# Editing a minibinder against a bacterial peroxidase

The target, a bacterial peroxidase: MLKDAASAPLAAPELALIRYSQDLTRDPAGSSGTRVEALRASGFDDAAILAATEITAYFNFVNRIAHGLGVELEGDPS

The starting minibinder: HISLVELYIIDLYGLYELVKDRAGDNEELAEELEEAYEKVTEKFKEAEEEDDYSEEELQEALEEFVIEGLKIIAKAS

Folding the sequences together gives this model.
Amino acid sequence: MLKDAASAPLAAPELALIRYSQDLTRDPAGSSGTRVEALRASGFDDAAILAATEITAYFNFVNRIAHGLGVELEGDPS
Amino acid sequence: HISLVELYIIDLYGLYELVKDRAGDNEELAEELEEAYEKVTEKFKEAEEEDDYSEEELQEALEEFVIEGLKIIAKAS
């Protein structure tokens, strides 16, 4: 989850990928085809879109493991 | 047993490799990636050595790396 991506000036392509990542993080069941087409319309090729999707998925994978099990794995106070 | 810091480090490397592949031979982007990766790994290393960290702090450091990774992907495109 990306909480404050727009606090500094960002180029339009950077903002588009960050917004894509935020949307995918907050609503993974949303209209993924529409999100991908919007990125294509912004000029990204499939390789860039795939990379942005993968980095977002890895981040969420890590966060879910950490949130769900991290406290117990780290020795949740007994 | 696996620690939370070790889990983040393993997954951080995967994220790093993804962005490195997109940066390719672009030396400027590679430098940006290495700087971002060093920053987050130093944070995780400090957390592990001091045995005084919070999940939120580690997650925020990882988020910052993801944001930098997305910027690099956009610049490489």
């Amino acid at each position: 989850m990306l909480k404050d991506a727009a606090s500094a000036p960002l180029a339009a392509p950077e903002l588009a990928l960050i917004r894509y990542s935020q949307d995918l993080t907050r609503d993974p069941a949303g209209s993924s085809g529409t999100r991908v087409e919007a990125l294509r319309a912004s000029g990204f090729d499939d390789a860039a879109i795939l990379a942005a999707t993968e980095i977002t998925a890895y981040f969420n994978f890590v966060n879910r493991i950490a949130h769900g099990l991290g406290v117990e794995l780290e020795g949740d106070p007994s | 047993h696996i620690s939370l810091v070790e889990l983040y480090i393993i997954d951080l490397y995967g994220l790093y490799e993804l962005v490195k592949d997109r940066a390719g031979d672009n030396e400027e982007l590679a430098e940006e990636l290495e700087e971002a990766y060093e920053k987050v790994t130093e944070k995780f290393k400090e957390a592990e050595e001091e045995d005084d960290y919070s999940e939120e702090e580690l997650q925020e450091a990882l988020e910052e790396f993801v944001i930098e990774g997305l910027k690099i992907i956009a610049k490489a495109s």

All structures and changes in binding described here were predicted by computer, not measured in the lab.

## 1. I2M/L7Y/Q59E

I2M/L7Y/Q59E versus the starting design, in predicted binding: advantage to the mutant. It became the reference, the best design so far and the base for further edits.

On binder helix 3, Q59 had rested against target N63, whereas E59 hydrogen-bonded to target N63 and H67 and also reached F59. On helix 1, the larger Y7 added target V62 to leucine's contact with I65. Binder M2, in a loop, had no steady partner. The helix edits seemed the likelier contributors, though neither was tested alone.

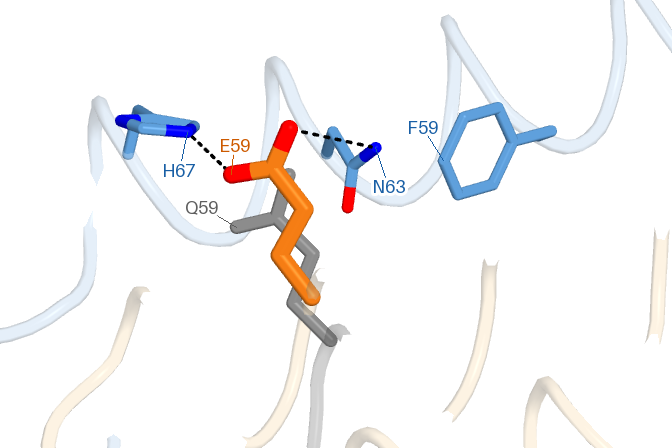
Q59E beside target F59, N63 and H67, with the old side chain gray, the new one orange and target residues blue. Only one of the repeated predictions is pictured each time, with dashes for its possible hydrogen bonds; the description keeps to bonds found in a majority of the models.

## 2. A74L

The A74L mutant lost predicted affinity. Binder A74, near the end of helix 3, had nestled among target P13, E14, L17 and F44. Leucine no longer reached L17, and binder V66, L70 and K71 also shed contacts. The site probably had room for little more than a methyl group.

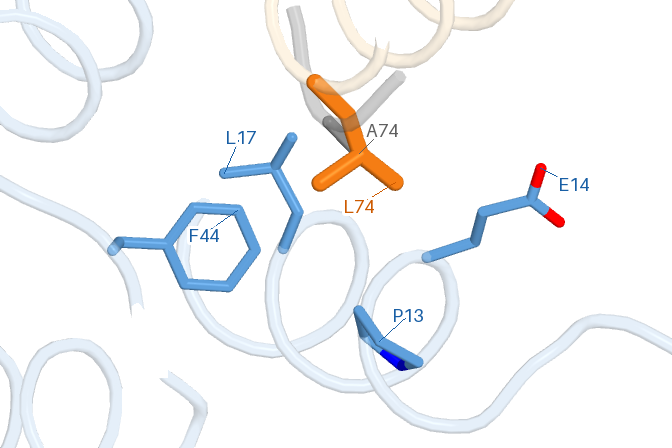
A74L among target P13, E14, L17 and F44.

## 3. Y7V/L18W/A74V

With Y7V/L18W/A74V, modelled binding deteriorated sharply relative to the reference. The mutant could not be placed reliably, so its contacts were unknown. The edits removed a ring lying against target V62 and I65, added bulk near target E54, and enlarged binder A74 again. Any of these could have contributed.

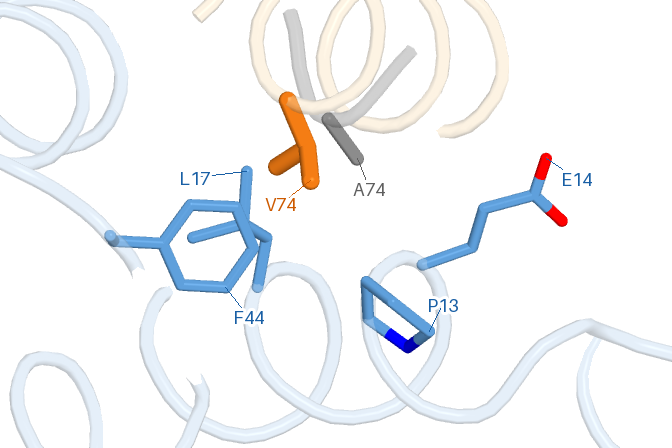
A74V laid onto the reference's pose, with target P13, E14, L17 and F44.

## 4. Y7H/L62K/E63I

Y7H/L62K/E63I against the reference: the predicted advantage went to the reference. Binder H7 and K62 both lost target V62, while I63 kept glutamate's contacts with target L2 and F59 and added M1. Putting a charged lysine on helix 3, where leucine had covered hydrophobic target F59 and V62, was one plausible cost.

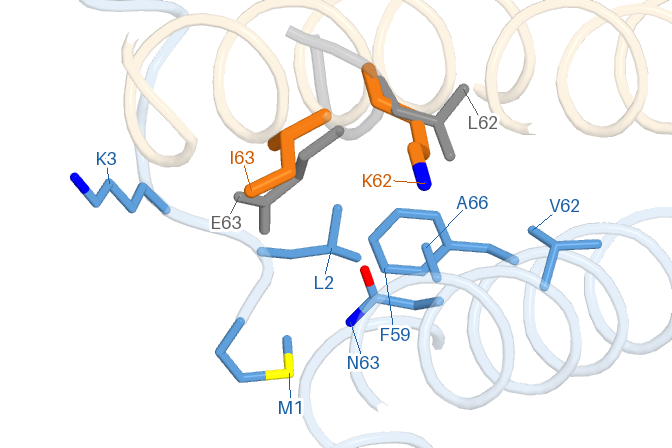
E63I and L62K near target M1, L2, F59 and V62.

## 5. L4Y/D11V/A74I

The L4Y/D11V/A74I mutant lost a great deal of predicted affinity, and no dependable bound structure emerged. In the reference, binder L4 had touched target A66, and binder D11 had made a hydrogen bond to target Y58 that valine's side chain could not form. Isoleucine may also have crowded the small site around binder A74, but these effects could not be separated.

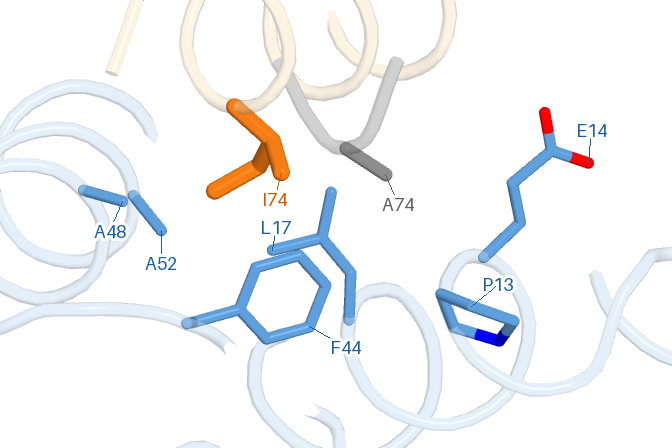
A74I with target P13, E14, L17 and F44.

## 6. L15F/L62N/E64D

For L15F/L62N/E64D, computed binding deteriorated. Binder F15 kept leucine's partners, target I55 and Y58, and binder position 64 made no steady contact before or after. The polar N62 lost target V62, and nearby binder E59 let go of target N63. This again suggested that binder position 62 needed leucine's hydrophobic reach.

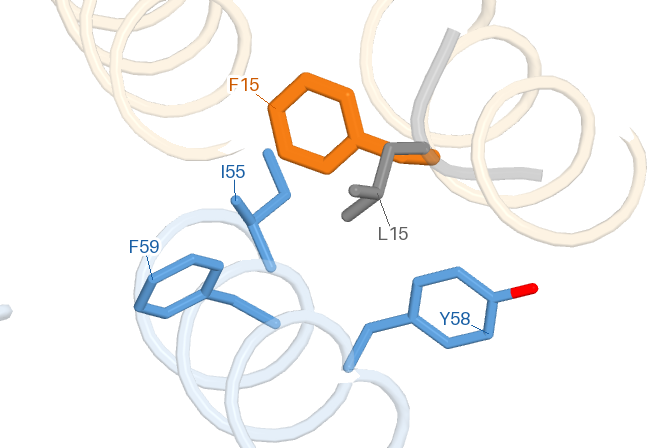
L15F beside target I55, Y58 and F59.

## 7. L70K

L70K versus the reference: a large predicted advantage to the reference. Binder L70, on helix 3, had occupied a hydrophobic pocket formed by target L17, I18, A52 and I55. With lysine there, the binder had no reliable placement. The likely reason was the cost of burying a charge among side chains unable to compensate for it.

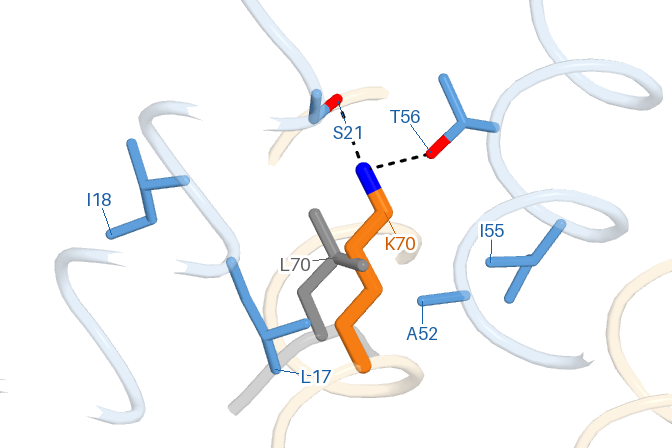
L70K among target L17, I18, A52 and I55.

## 8. K71F

The K71F mutant was predicted to lose affinity. At this helix 3 position, phenylalanine touched target L10, E14 and I18 just as lysine had, although binder L70 lost target L17 and binder Y7 lost target V62. A flexible, positive side chain may have suited the acidic E14 better than a rigid ring did.

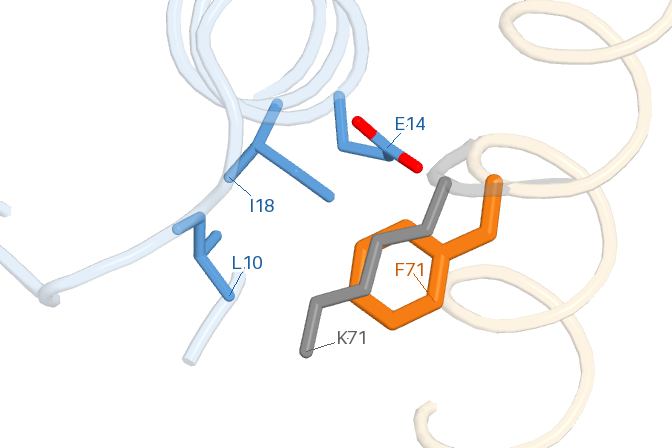
K71F beside target L10, E14 and I18.

## 9. Y7L/E63D/I67K

With Y7L/E63D/I67K, predicted binding fell below that of the reference. Each edit gave something up: binder L7 lost target V62, the shorter D63 lost target L2, and K67 dropped isoleucine's contact with target A5. Thinner coverage of these nonpolar residues could explain the decline, without singling out one edit.

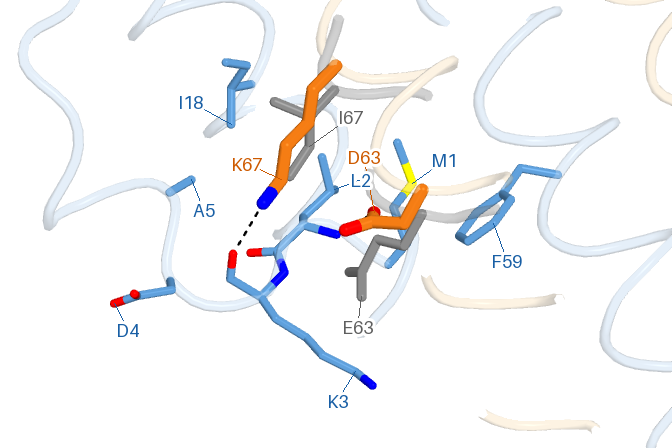
E63D and I67K near target L2, A5 and F59.

## 10. M2N/V66L/I73V

Between M2N/V66L/I73V and the reference, modelled binding favored the reference. On binder helix 3, the smaller V73 kept target L17 but no longer reached A48 or A51. Binder L66 retained target I55 and F59, and binder N2 only grazed target L73. Elsewhere, binder E59 and L62 lost contacts, hinting at a poorer fit along the helix.

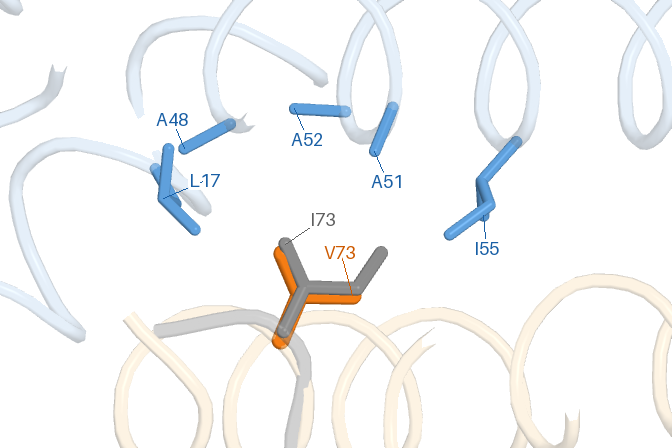
I73V with target L17, A48 and A51.

## 11. L15R

The L15R mutant lost computed affinity. Binder L15, on helix 1, had lain against target I55 and Y58. Arginine stayed against Y58 and hydrogen-bonded to the I55 backbone, but binder Y7 lost target V62 and I65, and binder Y8 lost target A66. The new bond apparently did not repay the lost hydrophobic contact.

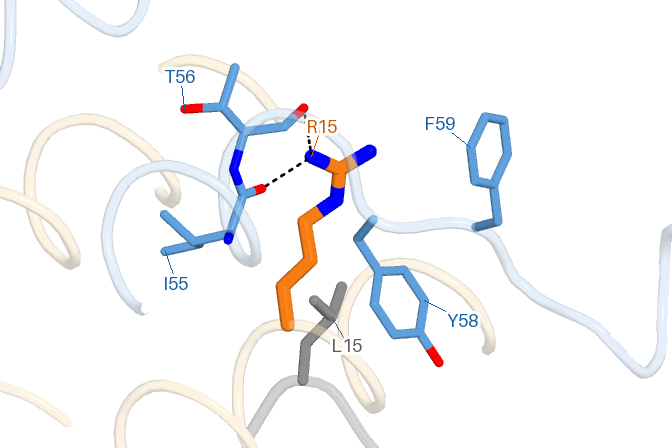
L15R beside target I55, Y58 and F59.

## 12. L15K

With L15K, predicted binding also deteriorated. Lysine kept target I55 and Y58 and even added F59, while binder E59 lost its hydrogen bond to target N63. Together with the arginine result, this suggested that the hydrophobic patch disfavored a positive side chain, even one that reached more neighbors.

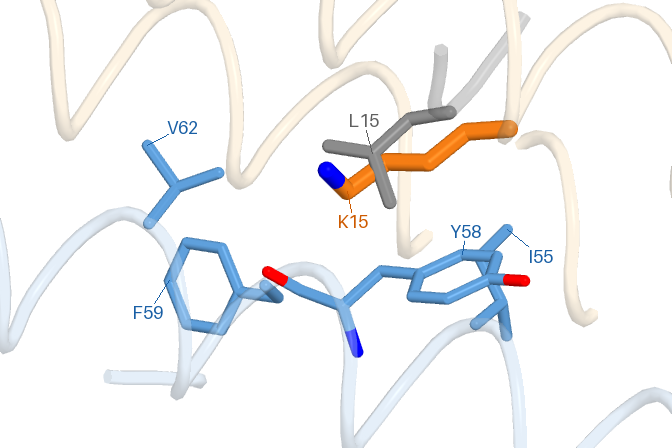
L15K with target I55, Y58, F59 and V62.

## 13. L70V

L70V versus the reference, in computed binding: advantage to the reference. Valine still met target L17 and I18 but fell short of A52 and I55. The loss was milder than with lysine, consistent with a pocket that needed both a nonpolar side chain and enough length to span it.

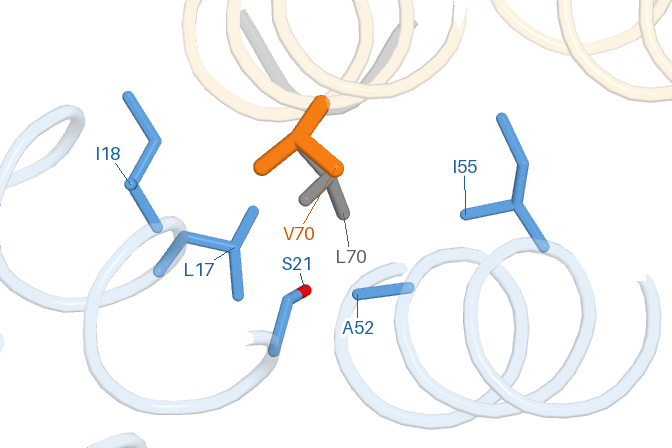
L70V among target L17, I18, A52 and I55.

## 14. L15F/E59R/L62I

The L15F/E59R/L62I mutant suffered a large loss of predicted affinity. Binder R59 still hydrogen-bonded to target H67 but abandoned target F59 and N63, while binder F15 kept leucine's partners. Binder I62 lost target V62, as lysine and asparagine had, so shape may have mattered there alongside hydrophobicity. Each edit's share of the loss remained unclear.

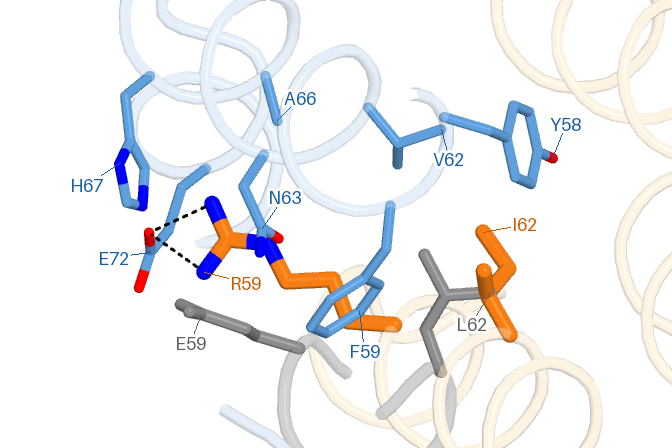
E59R and L62I near target F59, V62, N63 and H67.

## 15. L18K/R22I/E63V

For L18K/R22I/E63V, modelled binding weakened relative to the reference. On helix 1, binder K18 formed a salt bridge with target E54, but I22 lost arginine's contact with target A48. Binder V63 added target M1, and binder Y7 slipped off target V62. The new charge pair was not enough, and the contacts identified no single cause.

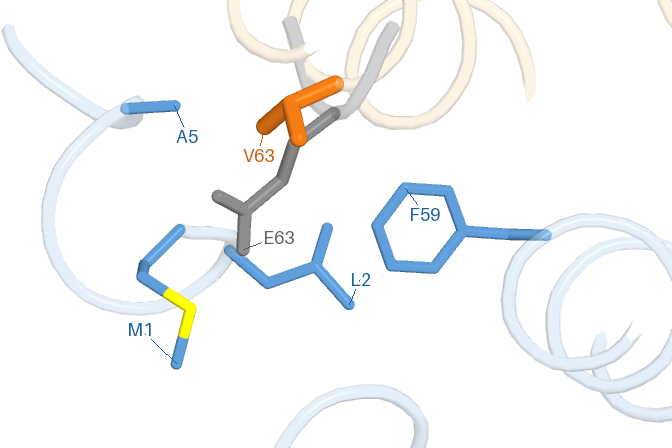
E63V with target M1, L2, A5 and F59.

## 16. D11N

D11N against the reference: the predicted advantage went to the mutant, which became the new reference.

On binder helix 1, asparagine preserved aspartate's hydrogen bond to target Y58 and its contact with V62, and now also lay against Y58. Elsewhere, binder L18 and I73 gained target I55 as binder V66 lost it, and binder Y53 hydrogen-bonded to target E74. A neutral amide probably suited this largely hydrophobic surface because it kept the hydrogen bond without the cost of stripping water from a charge.

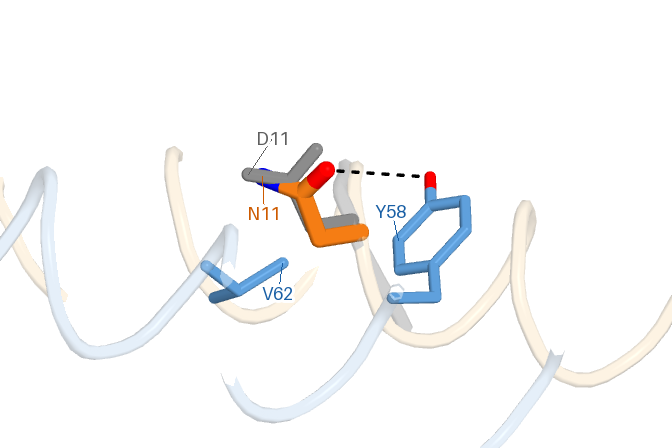
D11N beside target Y58 and V62.

## 17. H1S/G14V/E55V

The H1S/G14V/E55V mutant gained predicted affinity and took over as the reference.

On helix 1, binder G14 had only brushed target Y58, and valine supplied a side chain to rest against it. On helix 3, binder V55 kept target A66 and H67 despite losing glutamate's hydrogen bond to the H67 backbone. Binder S1 touched target G75, as histidine had. Added nonpolar surface was a plausible benefit, though no edit was isolated.

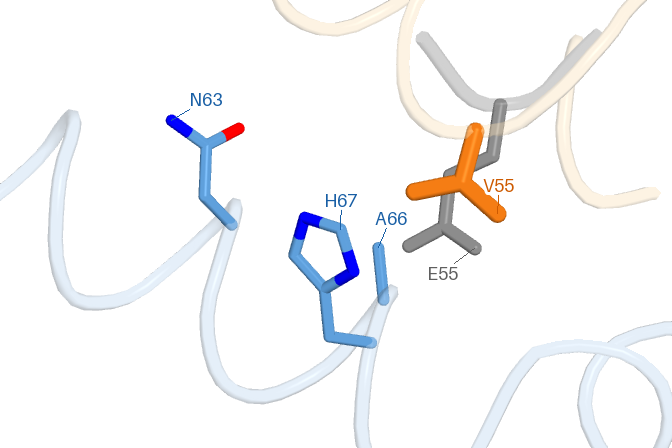
E55V near target N63, A66 and H67.

## 18. Y8W/N11D/R22Q

With Y8W/N11D/R22Q, computed binding deteriorated greatly. Binder W8 kept target V62 and A66 but lacked tyrosine's hydrogen bond to N63. Binder D11 lost target Y58, binder Q22 lost target A47, and binder Y7 came away from target V62 and L73. Reversing D11N probably accounted for part of the loss.

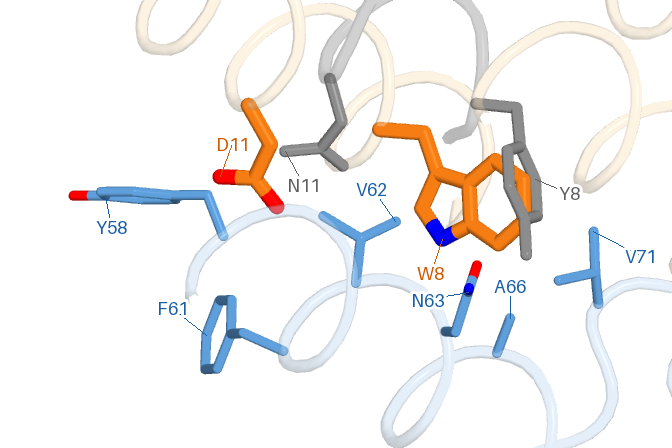
Y8W and N11D with target Y58, V62, N63 and A66.

## 19. S3N

S3N versus the reference, in predicted binding: roughly a tie, so the edit was not kept. In the binder's opening loop, S3 had skimmed target L73 and E74, and asparagine skimmed only L73. Binder Y7 also lost target L73, suggesting that these peripheral contacts mattered little.

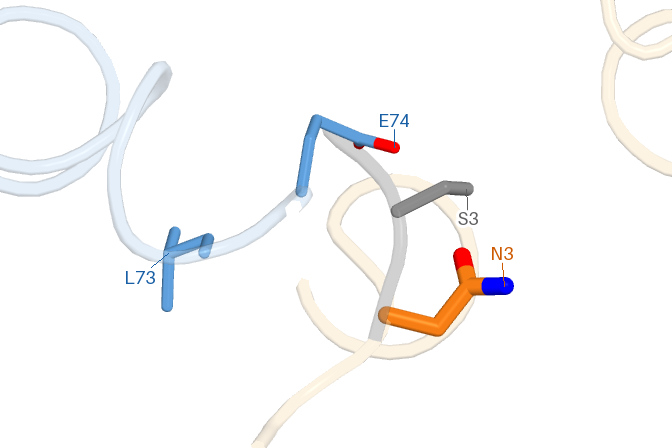
S3N beside target L73 and E74.

## What this target wants from a binder

The best design carried I2M/L7Y/Q59E, D11N and H1S/G14V/E55V, and was predicted to bind far better than the start, with a confidently modelled interface.

Its sequence: SMSLVEYYIINLYVLYELVKDRAGDNEELAEELEEAYEKVTEKFKEAEEEDDYSVEELEEALEEFVIEGLKIIAKAS

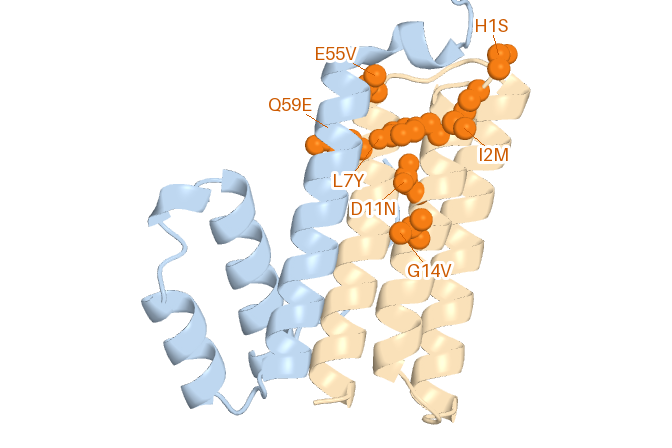
The final complex, with the target pale blue, the binder pale orange and side chains that differ from the start as orange spheres.

The predictions favored a mostly hydrophobic face spread over two binder helices. On helix 1, that meant tyrosines at 7 and 8 around target V62, a neutral amide at 11 bonded to target Y58, and nonpolar V14 and L15 against that same ring.

On helix 3, they favored leucine at 62 over target F59 and V62, leucine at 70 spanning its pocket, and a small alanine at 74. Binder V55 and E59 met target H67, K71 lay beside target E14, and I73 reached target A48 and A51. The evidence was firmest at binder positions 11, 15, 70, 71 and 74, where single edits changed the outcome.

The predictions argued against positive charge at binder positions 15 and 70, negative charge at 11, a shorter side chain at 70, phenylalanine at 71 and extra bulk at 74. Every mutant that replaced binder Y7 or L62 also fared worse, though always with other edits present.